The surface this nanobody covers is mostly helical, with loops along its edges, and it belongs to a nuclear receptor domain-containing protein from Protostomia. All structures and binding effects here are predicted by computation, and none is measured in a lab.

Target sequence: QLCVVCGDSSSGLHYGVLSCEACKAFFKRTVQGNIRYVCSSDGKCEITKKARRSCPACRMDKCLTMGMLREGSSL

Starting nanobody: QVQLVESGGGLVQPGRSLRLSCAASGYVPSSMSHAWYRQAPGKQRELVASIGMVEMNYYADSVKGRFTISRDNGKNTVYLQMNSLKPEDTAVYYCNVTFPVYWGQGTQVTVSS

Folding the sequences together gives this model.
Amino acid sequence: QLCVVCGDSSSGLHYGVLSCEACKAFFKRTVQGNIRYVCSSDGKCEITKKARRSCPACRMDKCLTMGMLREGSSL
Amino acid sequence: QVQLVESGGGLVQPGRSLRLSCAASGYVPSSMSHAWYRQAPGKQRELVASIGMVEMNYYADSVKGRFTISRDNGKNTVYLQMNSLKPEDTAVYYCNVTFPVYWGQGTQVTVSS
Repeated sequence: QLCVVCGDSSSGLHYGVLSCEACKAFFKRTVQGNIRYVCSSDGKCEITKKARRSCPACRMDKCLTMGMLREGSSL
Repeated sequence: QVQLVESGGGLVQPGRSLRLSCAASGYVPSSMSHAWYRQAPGKQRELVASIGMVEMNYYADSVKGRFTISRDNGKNTVYLQMNSLKPEDTAVYYCNVTFPVYWGQGTQVTVSS
């Protein structure tokens, strides 16, 4: 099974979607740190296993649009 | 504080269209990812469509080609255009933002003859 964000091997469901450990950790760090990234290109950067670190803004955007949610966070 | 208010739901016949609106206040919409979820009785809530902070879009397979999500930053509003409605689209539709997570109260859509 493949990570819906970057296409790396998925270790299962994380934050509600099939995702790899790297994207799991990236999402966790970004949310916990309340980190806001800026895309220096056109907002359509390709997020692949090899290129996922090149644009954190687009990577985070893909995490969110593919349905990642911090479990129990709407209290 | 952040508030999300859905509108545009109703009872319609199969094949008709509805446009849902999600009016947001207390923040700039482009600073968050927006999504529409739906939940039918006895079923789990499912992601229907989403629009990202930098223009990524996602659609569930069951709605591709029929539904369109869009955003008007000038009005702080996100829309879901629902065409060719089917009885299986019947659900409560929720507007959602993430990071941080907020939910609207939902708007009922019923597709029935």

Numbering is sequential along each chain, with no antibody scheme. The nanobody's CDR2 lies along the target helix that carries D61, L64 and T65, CDR3 reaches toward target V31, R36 and L69, and CDR1 meets target R36 and L64. Each design modifies the best one so far, which I call the reference.

## Design 1: positions 58 and 98

The substitutions under evaluation are Y58->R and T98->D, and the result is predicted to bind far more loosely than the reference. Binder Y58 in CDR2 rests against target M66, and T98 in CDR3 against target L69. The variant has no reliable pose. Putting charges beside these greasy residues is a plausible cause, though either substitution could be responsible.

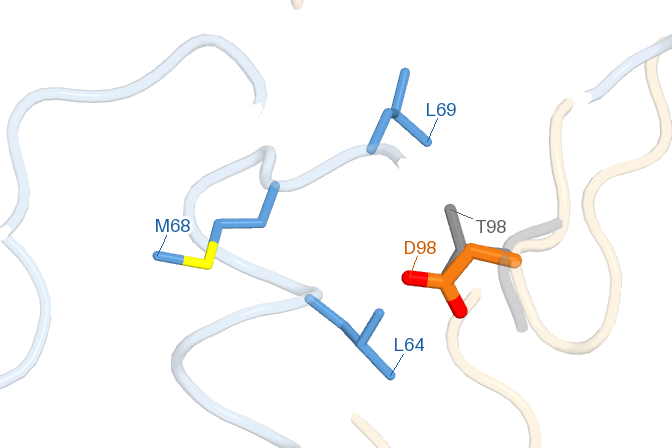
T98->D overlaid on the reference pose near target L64, M68 and L69, with the old side chain gray, the new one orange and target residues blue. These views use one predicted model apiece and draw its polar contacts as dashes; the description keeps to bonds found in a majority of the models.

## Design 2: position 52

Here the G52->Y variant is assessed, and its predicted binding is much weaker than the reference's. G52 in CDR2 only grazes target D61 and T65, and with tyrosine the complex cannot be modelled convincingly. Glycine may be what lets the loop approach the helix, leaving no room for a ring.

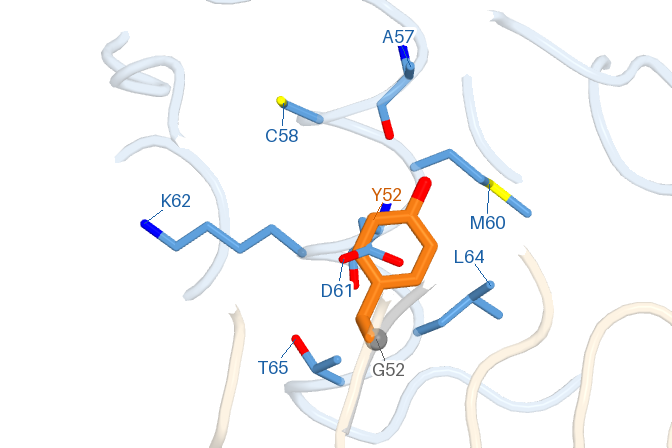
G52->Y overlaid on the reference pose, with target residues including D61, L64 and T65.

## Design 3: positions 58 and 96

Y58->D with N96->S leaves the nanobody a far weaker predicted binder. Y58 covers target M66, while N96 in CDR3 just brushes target L69. No dependable pose emerges. I suspect the swap of an aromatic ring for a carboxylate beside methionine, but the two substitutions are not separated.

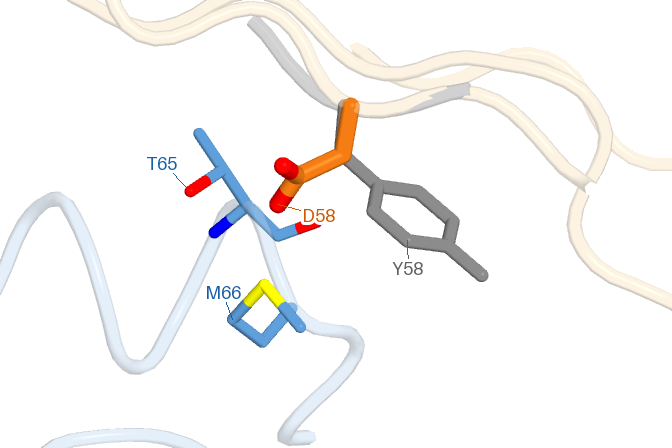
Y58->D overlaid on the reference pose beside target T65 and M66.

## Design 4: positions 99 and 100

Built into the reference, F99->Y and P100->A sharply loosen predicted binding. F99 in CDR3 nestles among target T30, V31, N34, R36, M60 and L64, and its backbone hydrogen-bonds to R36. Binder P100 hardly reaches R36. The variant's placement is uncertain, so either the added hydroxyl or the loss of proline's rigidity could be at fault.

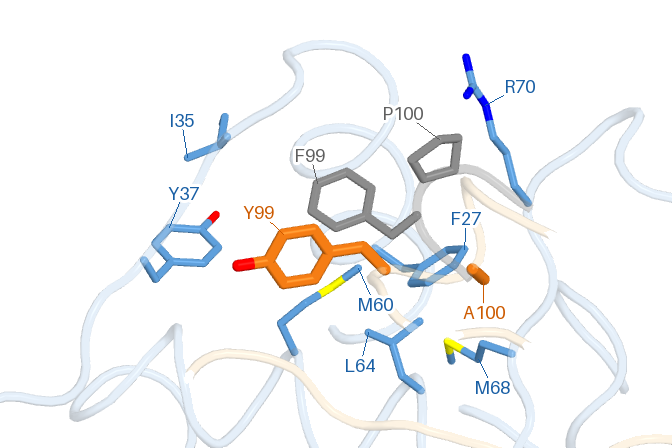
F99->Y and P100->A, with target residues including I35, M60 and L64.

## Design 5: position 53

The substitution evaluated is M53->I, which gives a tighter predicted binder than the reference. This CDR2 residue keeps its backbone hydrogen bond to target D61 and its contact with target L64, but stops packing against D61. Nearby, the backbone of binder E55 gains a hydrogen bond to D61. The stiffer, branched isoleucine may settle the loop so that its backbone meets the aspartate better. This becomes the reference.

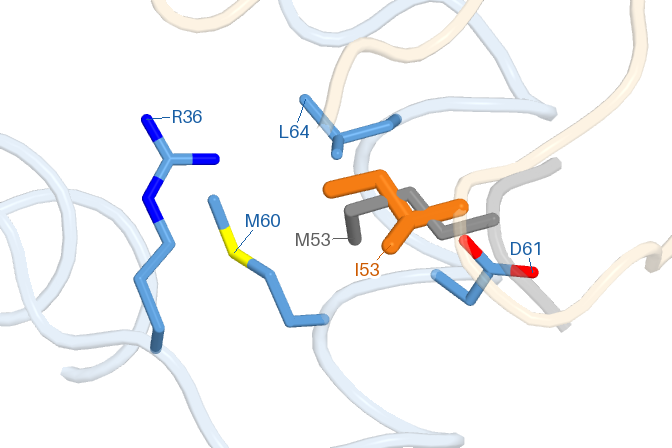
M53->I with target R36, M60, D61 and L64.

## Design 6: position 33

For the S33->I variant, computed binding is far weaker than the reference's. S33 in CDR1 sits against target L64. Isoleucine looks like a natural partner for leucine, yet the model finds no trustworthy arrangement. The space may only fit something small.

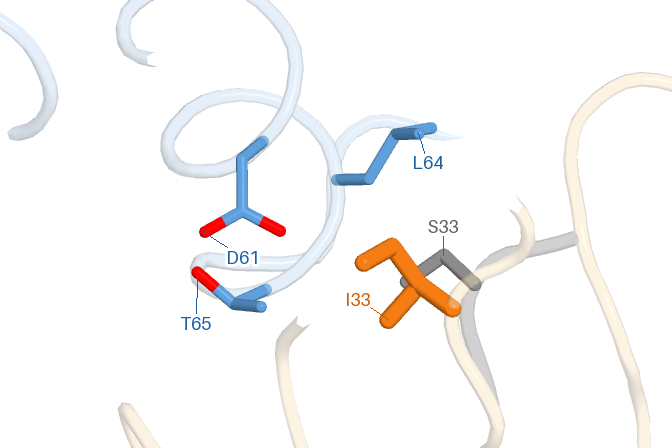
S33->I with target D61, L64 and T65.

## Design 7: position 58

Y58->L leaves the nanobody a much weaker binder in the prediction. In the current reference, Y58 lies across target T65 and M66, and leucine yields no settled pose. This time the substitution is both alone and uncharged, which suggests that the broad tyrosine ring supplies something hydrophobicity alone cannot.

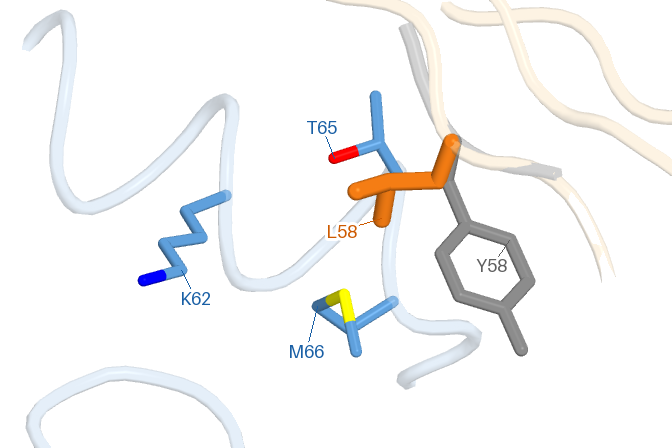
Y58->L overlaid on the reference pose near target K62, T65 and M66.

## Design 8: positions 54 and 99

Introduced together, V54->F and F99->Y tighten predicted binding. In CDR2, F54 retains valine's contacts with target G43, C58 and D61, including the backbone hydrogen bond, and extends to A57. Y99 stays in the same pocket, keeps the bond to target R36, and adds hydrogen bonds to the target backbone at T30 and I35. Binder T98 now touches target L64, while I53 loses L64, E55 loses its bond to D61, and M56 leaves target C58.

Both the larger ring and the new hydroxyl look useful, but neither can take the credit alone. Tyrosine is evidently tolerated at 99 here, which points suspicion at P100->A in design 4, although the backgrounds differ. Both substitutions carry forward.

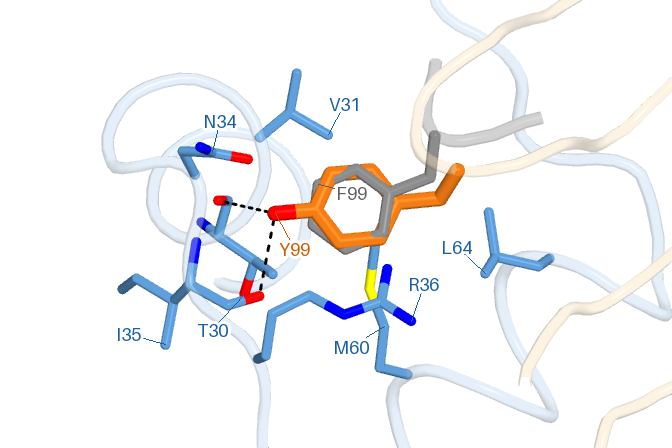
F99->Y with target T30, V31, N34, I35, R36, M60 and L64.

## Design 9: positions 50 and 54

Next under evaluation are S50->G and F54->L, and the resulting nanobody is predicted to bind far more loosely than the reference. S50 in CDR2 touches target T65 and hydrogen-bonds to its backbone, while F54 covers target G43, A57, C58 and D61. The variant cannot be placed with confidence. Glycine lacks the serine hydroxyl and leucine offers less surface than the ring, so either loss could matter.

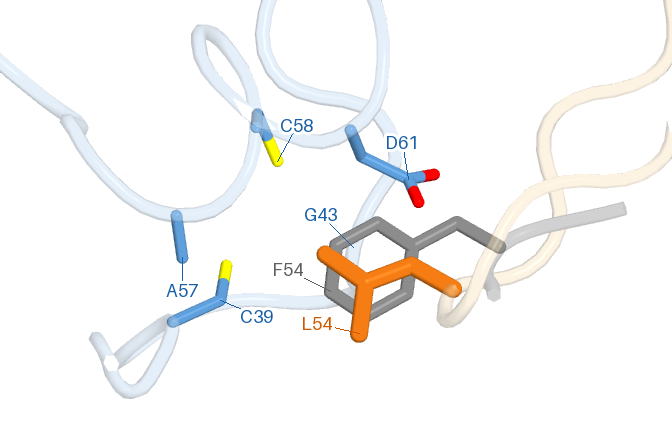
F54->L with target C39, G43, A57, C58 and D61.

## Design 10: position 52

The G52->H variant has much weaker predicted binding than the reference. Histidine could in principle hydrogen-bond to target D61 or T65, which the glycine skims, but no credible complex appears. As with tyrosine, crowding is the likely problem.

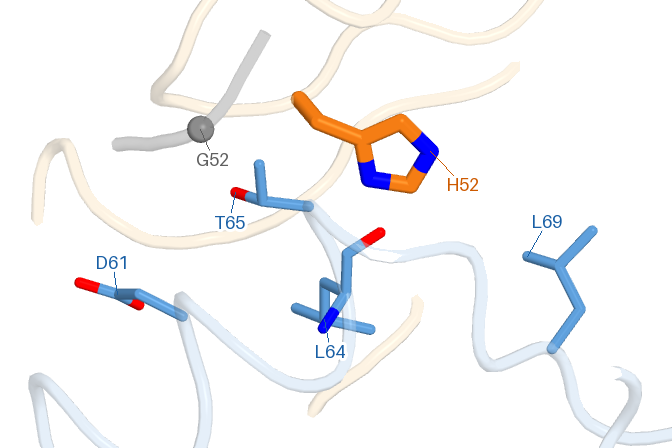
G52->H with target D61, L64, T65 and L69.

## Design 11: position 98

T98->A leaves the nanobody a stronger predicted binder. Threonine and alanine both rest against target L64, so the contacts do not explain the gain. A small nonpolar side chain may simply sit more comfortably beside leucine. This design is the new reference.

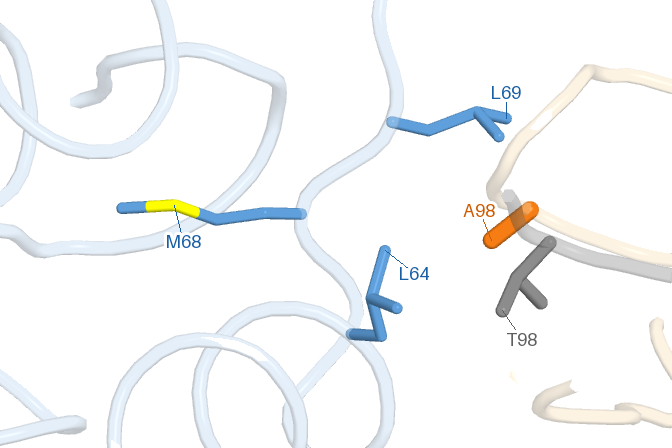
T98->A with target L64, M68 and L69.

## Design 12: position 33

Placed in the reference, S33->D greatly loosens predicted binding. Serine's contact with target L64 gives way to an unresolved pose. Aspartate would bring a negative charge close to that leucine and to target D61. It is also larger than serine, as isoleucine is, so limited room could account for both results.

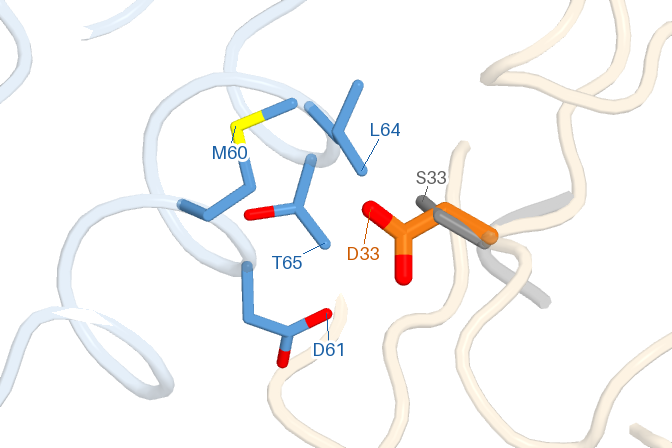
S33->D overlaid on the reference pose near target M60, D61, L64 and T65.

## Design 13: position 52

The substitution tested is G52->F, and the computed result is a far looser binder than the reference. The light contact with target D61 and T65 is again replaced by no reliable arrangement. Polar and nonpolar rings fare alike here, implicating bulk or a need for glycine's backbone flexibility.

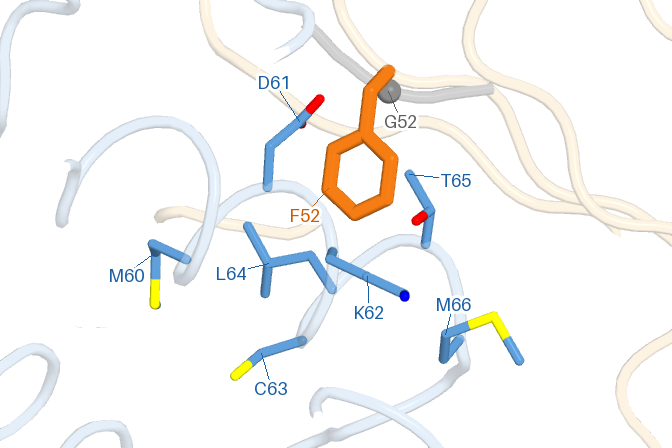
G52->F overlaid on the reference pose along target M60 through M66.

## Design 14: positions 98 and 101

For the variant with A98->G and V101->I, predicted binding is much weaker than the reference's. In CDR3, A98 contacts target L64 and V101 contacts target L69, and the variant's pose is uncertain. Glycine removes a methyl group and may slacken the loop, while isoleucine may crowd L69. The pair does not reveal which matters.

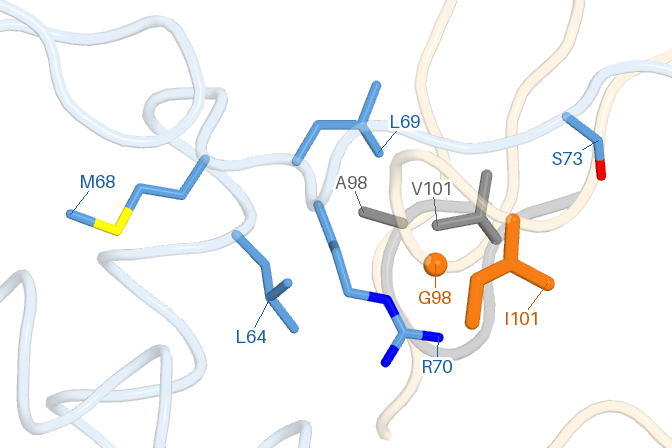
V101->I and A98->G overlaid on the reference pose near target L64, M68, L69, R70 and S73.

## Design 15: position 99

Y99->A leaves the nanobody a weaker predicted binder. Tyrosine fills the pocket lined by target T30, V31, N34, R36, M60 and L64, whereas alanine only skims V31, M60 and L64. The hydrogen bonds to target T30, I35 and R36 all disappear. This supports a real role for the side chain, without separating the ring from its hydroxyl.

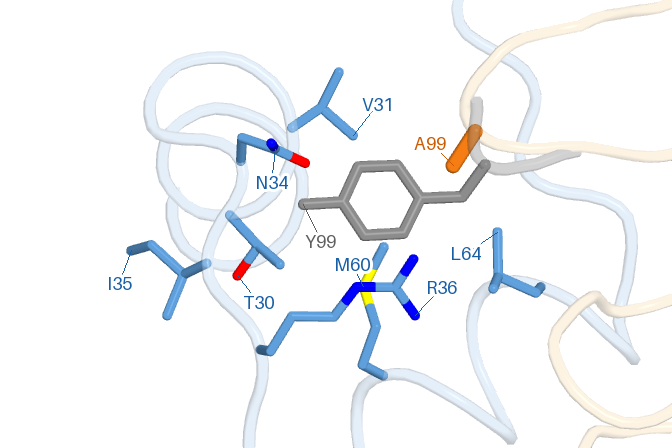
Y99->A with target T30, V31, N34, I35, R36, M60 and L64.

## Design 16: positions 54 and 56

Engineered into the reference, F54->Y and M56->T leave predicted binding about the same. Y54 keeps the ring's packing against target C39, G43, A57, C58 and D61, and gains a hydrogen bond to the C39 backbone, but loses its own backbone bond to D61. T56, also in CDR2, hydrogen-bonds to D61 and gives up methionine's contacts with target K62 and T65. Binder R45 and W103 pick up contact with target L75. Gains and losses seem to cancel, and the reference stays.

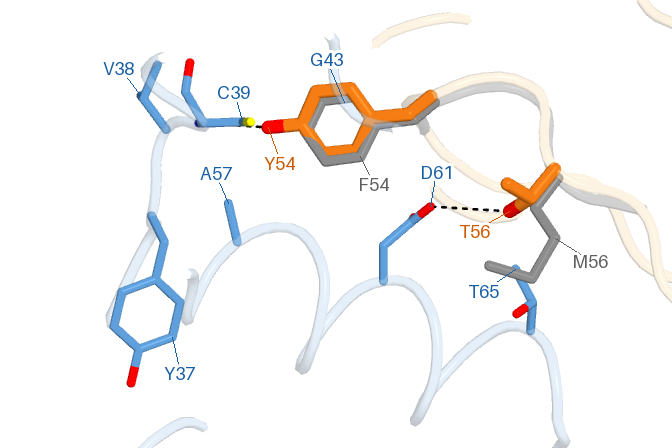
F54->Y and M56->T, with target residues including C39, G43, A57, D61 and T65.

## What this target favors

The best overall is design 11, which carries M53->I, V54->F, T98->A and F99->Y. It is predicted to bind far better than the starting nanobody, with a confidently modelled interface.

Final nanobody: QVQLVESGGGLVQPGRSLRLSCAASGYVPSSMSHAWYRQAPGKQRELVASIGIFEMNYYADSVKGRFTISRDNGKNTVYLQMNSLKPEDTAVYYCNVAYPVYWGQGTQVTVSS

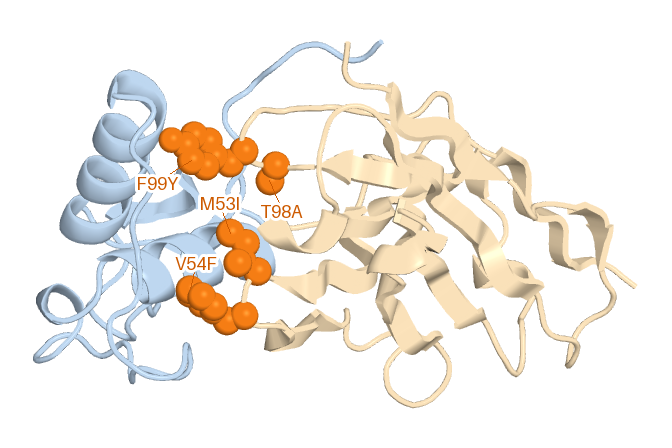
The whole final complex, with the target pale blue, the binder pale orange and side chains that differ from the start as orange spheres.

The predictions favor aromatic residues at three binder positions. Y99 fills the pocket around target V31, M60 and L64 and bonds to the backbone at its rim. F54 spreads over target C39, G43, A57 and C58, with tyrosine comparable when paired with T56. Y58 covers target M66, and every replacement tried there fares poorly.

Between these rings, the models prefer small residues against the helix: glycine at binder position 52, serine at 33, and alanine at 98, the last two facing target L64. Isoleucine is preferred over methionine at 53. The polar anchors to preserve are the CDR2 backbone bonds to target D61 and the bond from binder S50 to target T65.

The predictions argue against rings at 52, bulk or charge at 33, and stripping the side chain from 99. Charges at 58 or 98, glycine at 98, and changes to binder S50, N96, P100 or V101 also deserve caution, though each appears only alongside a second substitution.